User: The target is a DUF3343 domain-containing protein from an Oscillospiraceae bacterium.

Target sequence: MQRYCFTFRSITSAMQAQTLLKQAGIPAALMRTPSELRTHGCGYCLSVGEKSYFASESILMQGEKRYQKSYQRTEHGSWQEVEA

Starting antibody Fv, numbered sequentially along each chain (H: heavy, L: light; target residues carry no prefix): VH: DVQLQESGPSLVKPSQTLSLTCSVTGDSVSYHIWSWIRKFPGNRLEYMGYVAPGDSTGYNPSLKSRISITRDTSKNQYYLDLNSVTTEDTATYYCANLNRFYWGQGTLVTVSA VL: DIVLTQSPATLSVTPGNSVSLSCRASQSISYLLHWYQQKSHESPRLLIKYASKLESGIPSRFSGSGSGTDFTLSINSVETEDFGMYFCQQIKDDLVTFGGGTKLEIK

Modelled complex:
Amino acid sequence: MQRYCFTFRSITSAMQAQTLLKQAGIPAALMRTPSELRTHGCGYCLSVGEKSYFASESILMQGEKRYQKSYQRTEHGSWQEVEA
Amino acid sequence: DVQLQESGPSLVKPSQTLSLTCSVTGDSVSYHIWSWIRKFPGNRLEYMGYVAPGDSTGYNPSLKSRISITRDTSKNQYYLDLNSVTTEDTATYYCANLNRFYWGQGTLVTVSA
Amino acid sequence: DIVLTQSPATLSVTPGNSVSLSCRASQSISYLLHWYQQKSHESPRLLIKYASKLESGIPSRFSGSGSGTDFTLSINSVETEDFGMYFCQQIKDDLVTFGGGTKLEIK
């Protein structure tokens, strides 16, 4: 089962995004961005499950993009960029 | 300006594999989620599945044993393969990026002996 | 699967009158529903996103409402170019589903 994360520059923006996802019935875990992904000041991420990624991406792009990048965790434990 | 264009045969024989190509311009298939949808005679729409980065896929359970969705990032294309078709697979097939609301124009595929 | 049931299947209306189209979900999908129009030989055209947000370039006579399981597309003062098929689509999970459609036709 694959996991996805959306990265944010601030905890405030991450928490706002988490609230939007919660309002849509999508659980998202707020955590520190994995060290291998900490580039250009994105220290926070929201993790969602595979079945929730499609809806989450849609919600967080509503109007304007609310996250910096999104990543997919591979079966080998590394991360691959989904949204550039 | 993003455009999606379906291509492939308009006639396929029963038991064969239906293969379609979606050519994308103005955006990259290396990113985002790319879907296939079909519309049956009688106007019913069916979501078929998607391909995403890392070649991750999700398929409609009703098609899972017969469907494959793949991509070629060097050609900026993604593909539908549907095995063992029957006349019930006659439909107009659309490629789409649903979260960005882009649809191809659709291509009619008839399955007939 | 999340089943979307649209009603009525066919709706006949005289231009100038107003109509409402229903979409009911088999389980709660929050506000994660889009409305499309599709005319013969055309691709679906997005009208309303996220249950109630009018898409840019769509006339203001279209509006959407509802959340959870019951959703409505309203068309005030129907015009002749509005006739065609209308579909709802849910995006709650990665298995997207569509409603069976409502045909809007001239009375």

Model: All structures and outcomes here are computed predictions, judged at the binding interface rather than measured.

User: In the first trial, is Y to G at position H:31 predicted to improve on the starting reference?

Model: No, it is a step backward. H:Y31, in CDR-H1, rests against target V82. With glycine the complex cannot be placed confidently, suggesting that the ring helps anchor this loop.

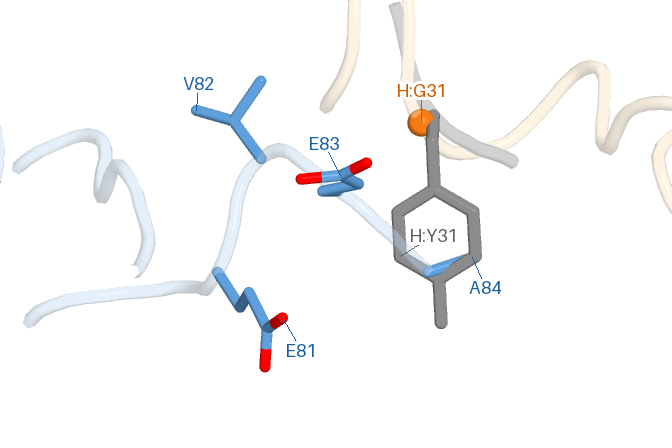
Y to G at H:31 near V82 and E83, with the old side chain gray, the new orange and target residues blue. Dashes in these pictures mark polar contacts in a single prediction; some don't hold up in repeat predictions, and the text doesn't count them.

User: Is D to L at position L:94 bad news for predicted binding?

Model: No, it is good news, and becomes the reference. This CDR-L3 position keeps its contact and backbone hydrogen bond with K51, while leucine also reaches E50 and F54. A hydrophobic group probably suits the F54 ring better than a carboxylate. Elsewhere, H:P53 gains E81, H:I33 loses F54, and L:K92 loses its hydrogen bond to A24.

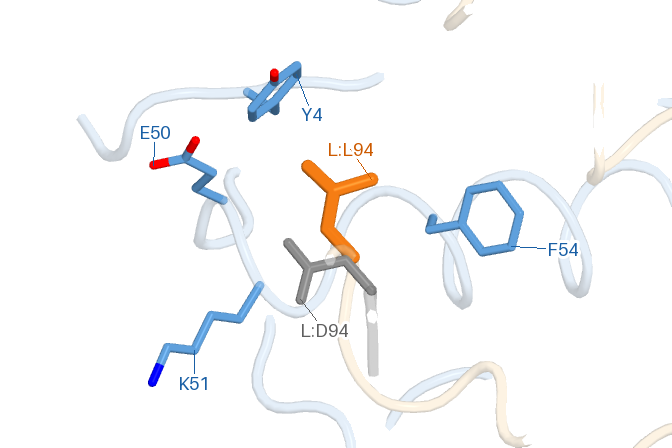
D to L at L:94, with E50, K51 and F54.

User: Does G to K at position H:54 give tighter predicted binding than the reference?

Model: No, looser. The CDR-H2 glycine only grazes Q72 and Q80, and lysine leaves the binding arrangement uncertain. The loop may need glycine's small size or flexibility.

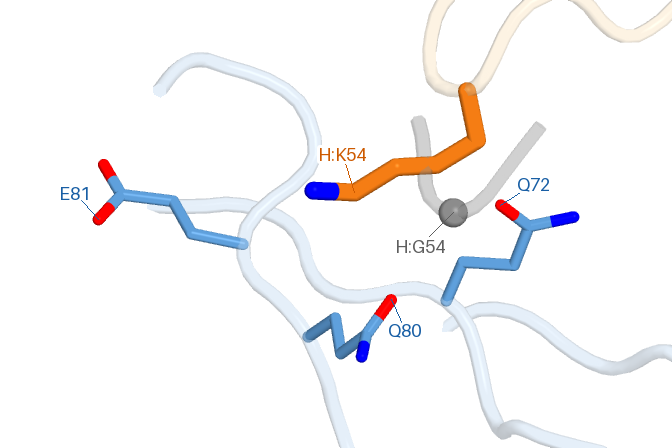
G to K at H:54, with Q72, Q80 and E81.

User: Does A to V at position H:52 retain less predicted affinity?

Model: Yes, less. Alanine just brushes Q72, whereas the variant docks differently, with valine faintly touching A24 and I26. The branched side chain may not fit the original arrangement.

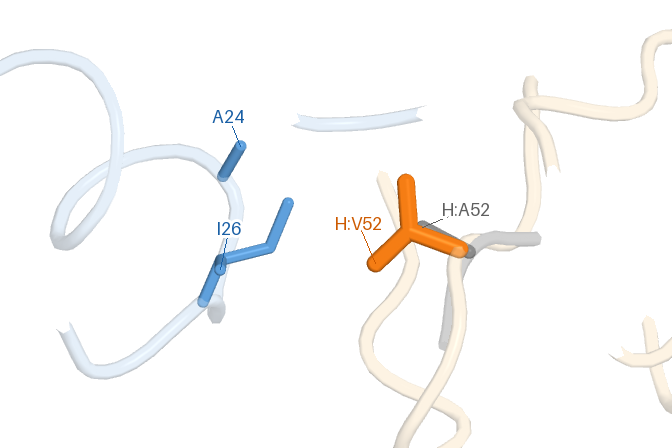
A to V at H:52 near A24 and I26, with the old binder overlaid on the new pose.

User: Is N to Q at position H:99 a predicted improvement?

Model: No, it is roughly equal, so the reference stays. In CDR-H3, both amides lie against F54 and hydrogen-bond to its backbone and to E57. Glutamine adds a bond to S58, but L:Y50 loses one there. H:H32 also gains contact with E83 as H:Y31 loses A84.

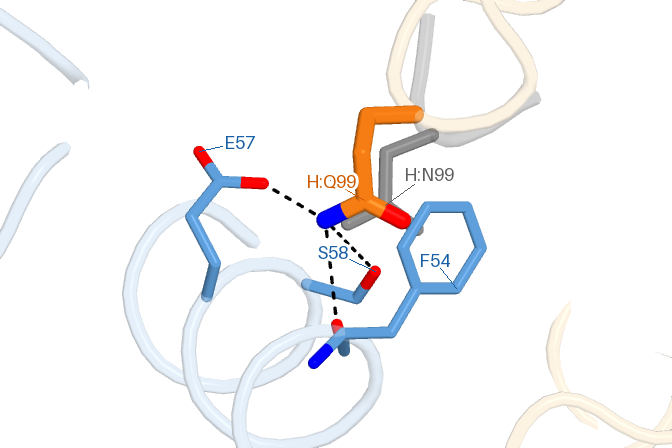
N to Q at H:99, with F54, E57 and S58.

User: Is L to F at position L:32 expected to hurt binding?

Model: Yes, badly. The CDR-L1 leucine nestles against helix residues A55 and I59, and phenylalanine yields no reliable complex. Its rigid ring is probably too large for this hydrophobic spot.

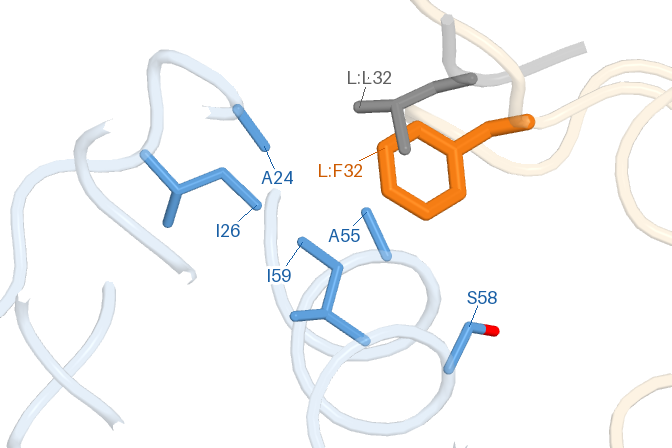
L to F at L:32, with A24, A55 and I59.

User: Is the variant with I to W at position L:91 modelled to bind more tightly?

Model: No, far less tightly. Isoleucine presses against F54, and tryptophan leaves no dependable docking. Its bulk likely crowds that ring.

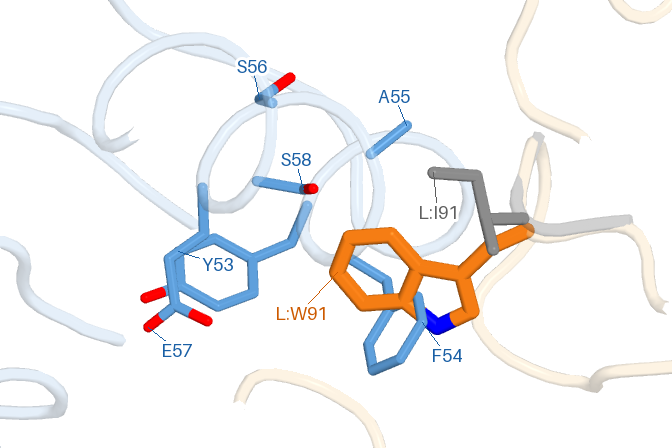
I to W at L:91, overlaid on the earlier pose, with F54 and A55.

User: Does Y to H at position L:31 lower the predicted affinity?

Model: Yes, greatly. L:Y31 covers A24, and with histidine the binder's placement becomes uncertain. A smaller, more polar ring may cover that nonpolar surface poorly.

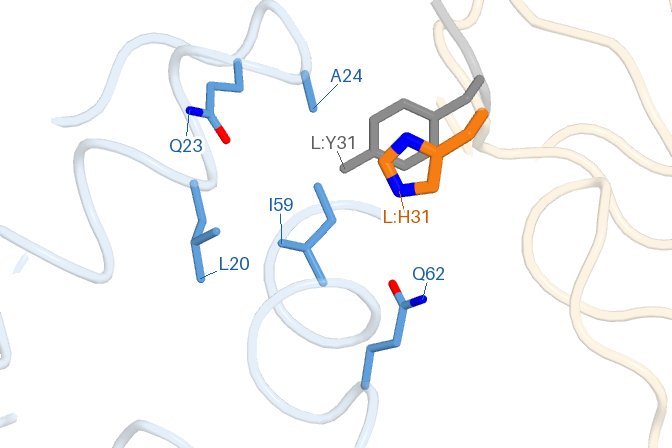
Y to H at L:31, with Q23, A24 and I59.

User: Is D to E at position L:93 predicted to beat the reference?

Model: Yes, and it becomes the new reference. Aspartate hardly reaches K51, while glutamate lies against it. The extra methylene plausibly brings the acid nearer the positive lysine, though no salt bridge is predicted.

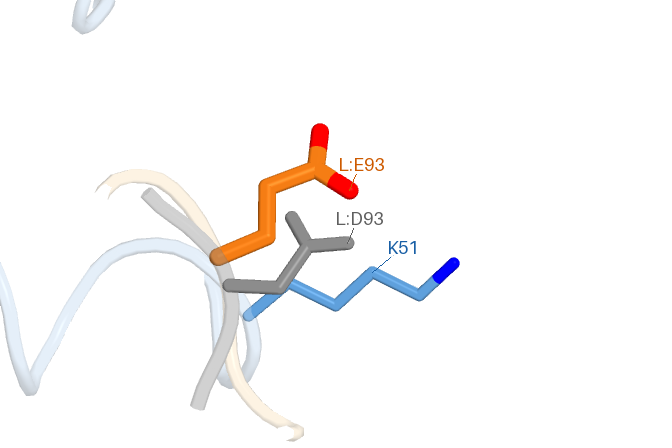
D to E at L:93, with K51.

User: On this reference, is G to K at position H:54 bad news for predicted binding?

Model: Yes, very bad. Lysine now settles against Q80, which glycine only skims, but H:Y50 loses its hydrogen bond to E50. Accommodating the long side chain may disturb CDR-H2.

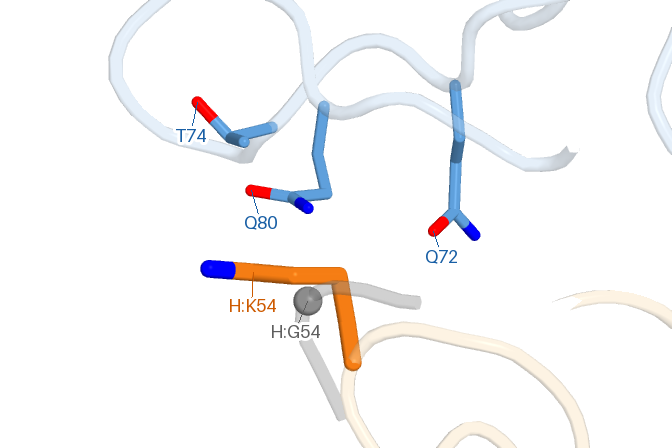
G to K at H:54, with Q72, T74 and Q80.

User: Does N to Q at position H:99 now tighten predicted binding?

Model: No, it is about as tight, and is not kept. The bonds to F54 and E57 persist, with less packing against E57 and S58. Glutamine again gains a hydrogen bond to S58 while L:Y50 loses one, apparently an even trade.

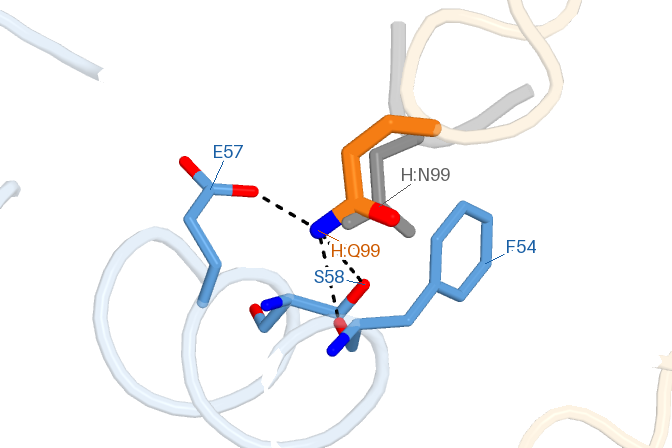
N to Q at H:99, with F54, E57 and S58.

User: Does Y to D at position L:31 retain less computed affinity?

Model: Yes, far less. Aspartate replaces the ring over A24 with a short, charged group, and no credible complex emerges. Together with histidine, this suggests the position needs tyrosine's broad surface.

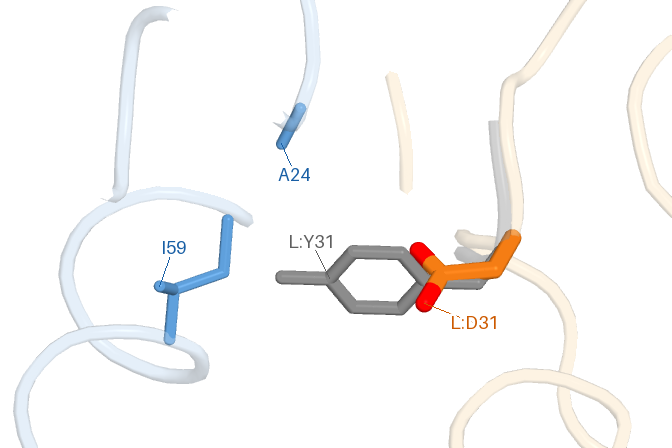
Y to D at L:31, overlaid on the earlier pose, with A24 and I59.

User: Is V to T at position L:96 an expected improvement?

Model: No, a step backward. Valine touches F54, whereas threonine makes no lasting target contact, although L:L32 picks up A55. The two are similarly shaped, so swapping a methyl for a hydroxyl probably explains the loss.

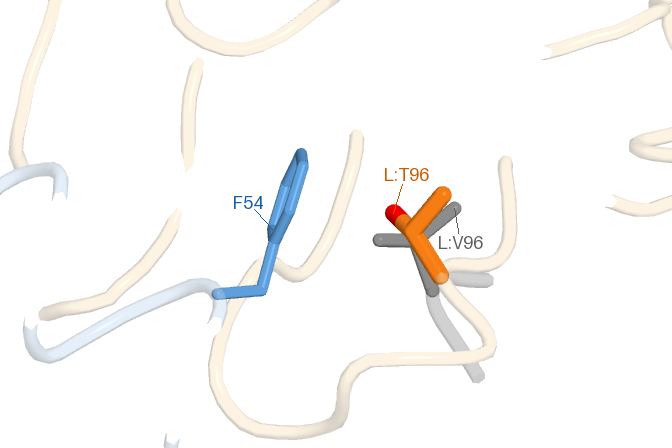
V to T at L:96, with F54.

User: Is K to Q at position L:53 predicted to harm binding?

Model: No, it neither harms nor helps, and lysine stays. This CDR-L2 position exchanges packing against Q62 for a hydrogen bond to it, so the positive charge seems dispensable.

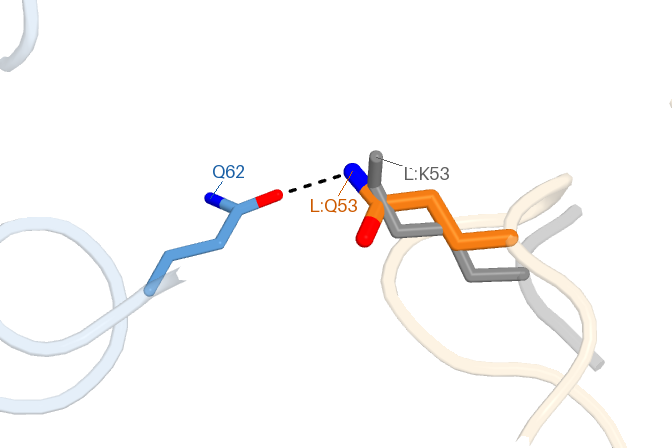
K to Q at L:53, with Q62.

User: Does S to T at position L:30 give tighter modelled binding?

Model: Yes, tighter, and this mutation joins the reference. Threonine keeps serine's contact with A24 and adds a hydrogen bond to its backbone, though L:Y50 loses packing against S58. The added methyl may help orient the hydroxyl.

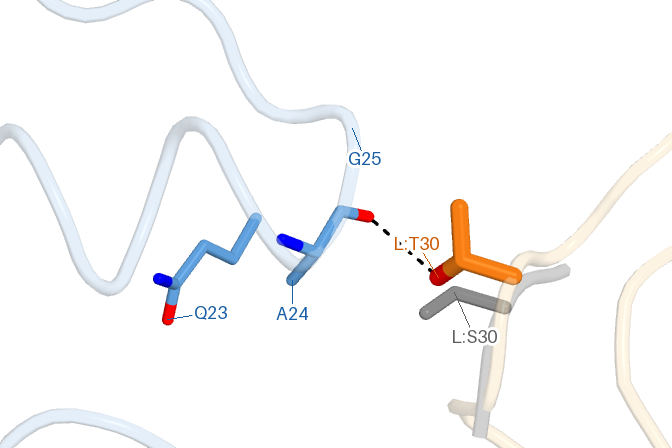
S to T at L:30, with Q23, A24 and G25.

User: Does H to G at position H:32 retain less predicted affinity?

Model: Yes, less. The backbone hydrogen bond to V82 survives, but histidine's packing and hydrogen bond with E83 disappear. H:Y31 gains contact with E83, apparently without compensating.

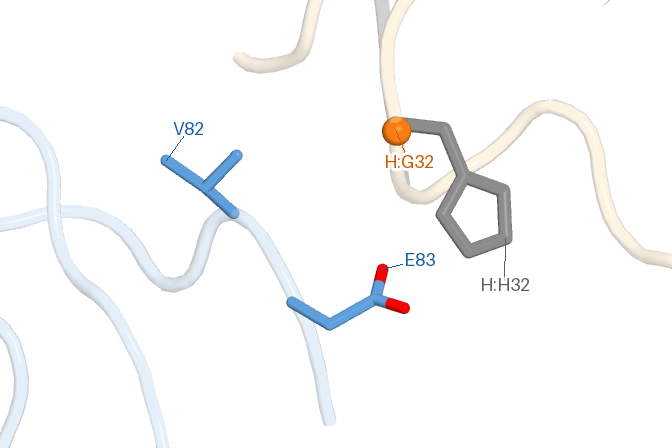
H to G at H:32, with V82 and E83.

User: Is Y to G at position H:31 a predicted improvement on the current reference?

Model: No, a step backward. Tyrosine spans E81, V82 and A84, while glycine only brushes V82 through A84. E83 also loses its hydrogen bond from H:H32 and salt bridge with H:R100, so the ring probably supports neighbouring interactions.

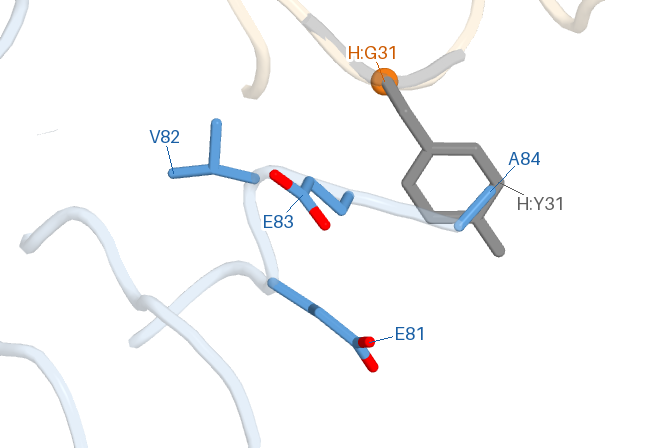
Y to G at H:31, with E81 through A84.

User: Is L to R at position H:98 bad news for computed binding?

Model: Yes, very bad. The CDR-H3 leucine sits against F54, and arginine leaves no trustworthy arrangement. Burying a long, charged side chain among hydrophobic neighbours is likely costly.

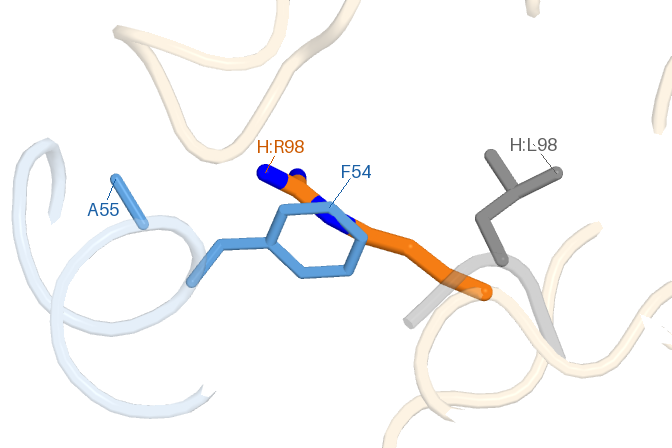
L to R at H:98, overlaid on the earlier pose, with F54 and A55.

User: Which design is best overall, and what does this target want?

Model: The best carries D to L at position L:94, D to E at position L:93 and S to T at position L:30. It is predicted to bind far better than the start, with moderate confidence in its interface.

Final sequence: VH: DVQLQESGPSLVKPSQTLSLTCSVTGDSVSYHIWSWIRKFPGNRLEYMGYVAPGDSTGYNPSLKSRISITRDTSKNQYYLDLNSVTTEDTATYYCANLNRFYWGQGTLVTVSA VL: DIVLTQSPATLSVTPGNSVSLSCRASQSITYLLHWYQQKSHESPRLLIKYASKLESGIPSRFSGSGSGTDFTLSINSVETEDFGMYFCQQIKELLVTFGGGTKLEIK

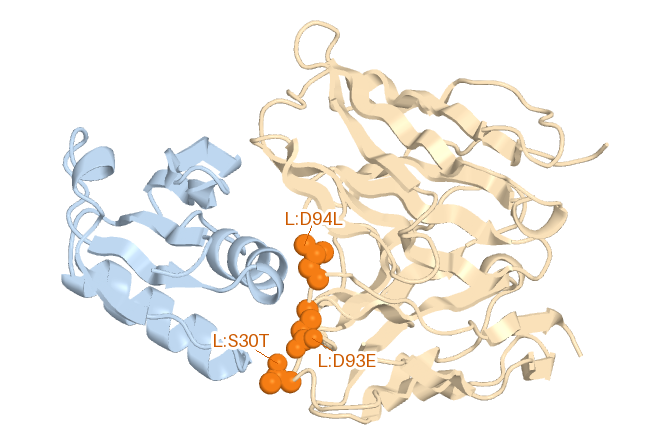
The final complex, target pale blue and binder pale orange, with changed side chains as orange spheres.

The predictions favor surrounding target F54 with medium-sized aliphatic side chains at H:98, L:91, L:94 and L:96. Around A24 and I59, they favor threonine at L:30, tyrosine at L:31 and leucine at L:32, and beside K51, the longer glutamate at L:93. The E81 to A84 stretch is best served by keeping H:Y31 and H:H32, with H:R100 pairing with E83. Either amide suits H:99 near E57, and lysine or glutamine suits L:53 near Q62.

They disfavor larger rings at L:32 and L:91, polar or charged replacements at L:96 and H:98, shrinking the CDR-H1 rings or L:Y31, and enlarging H:A52 or H:G54.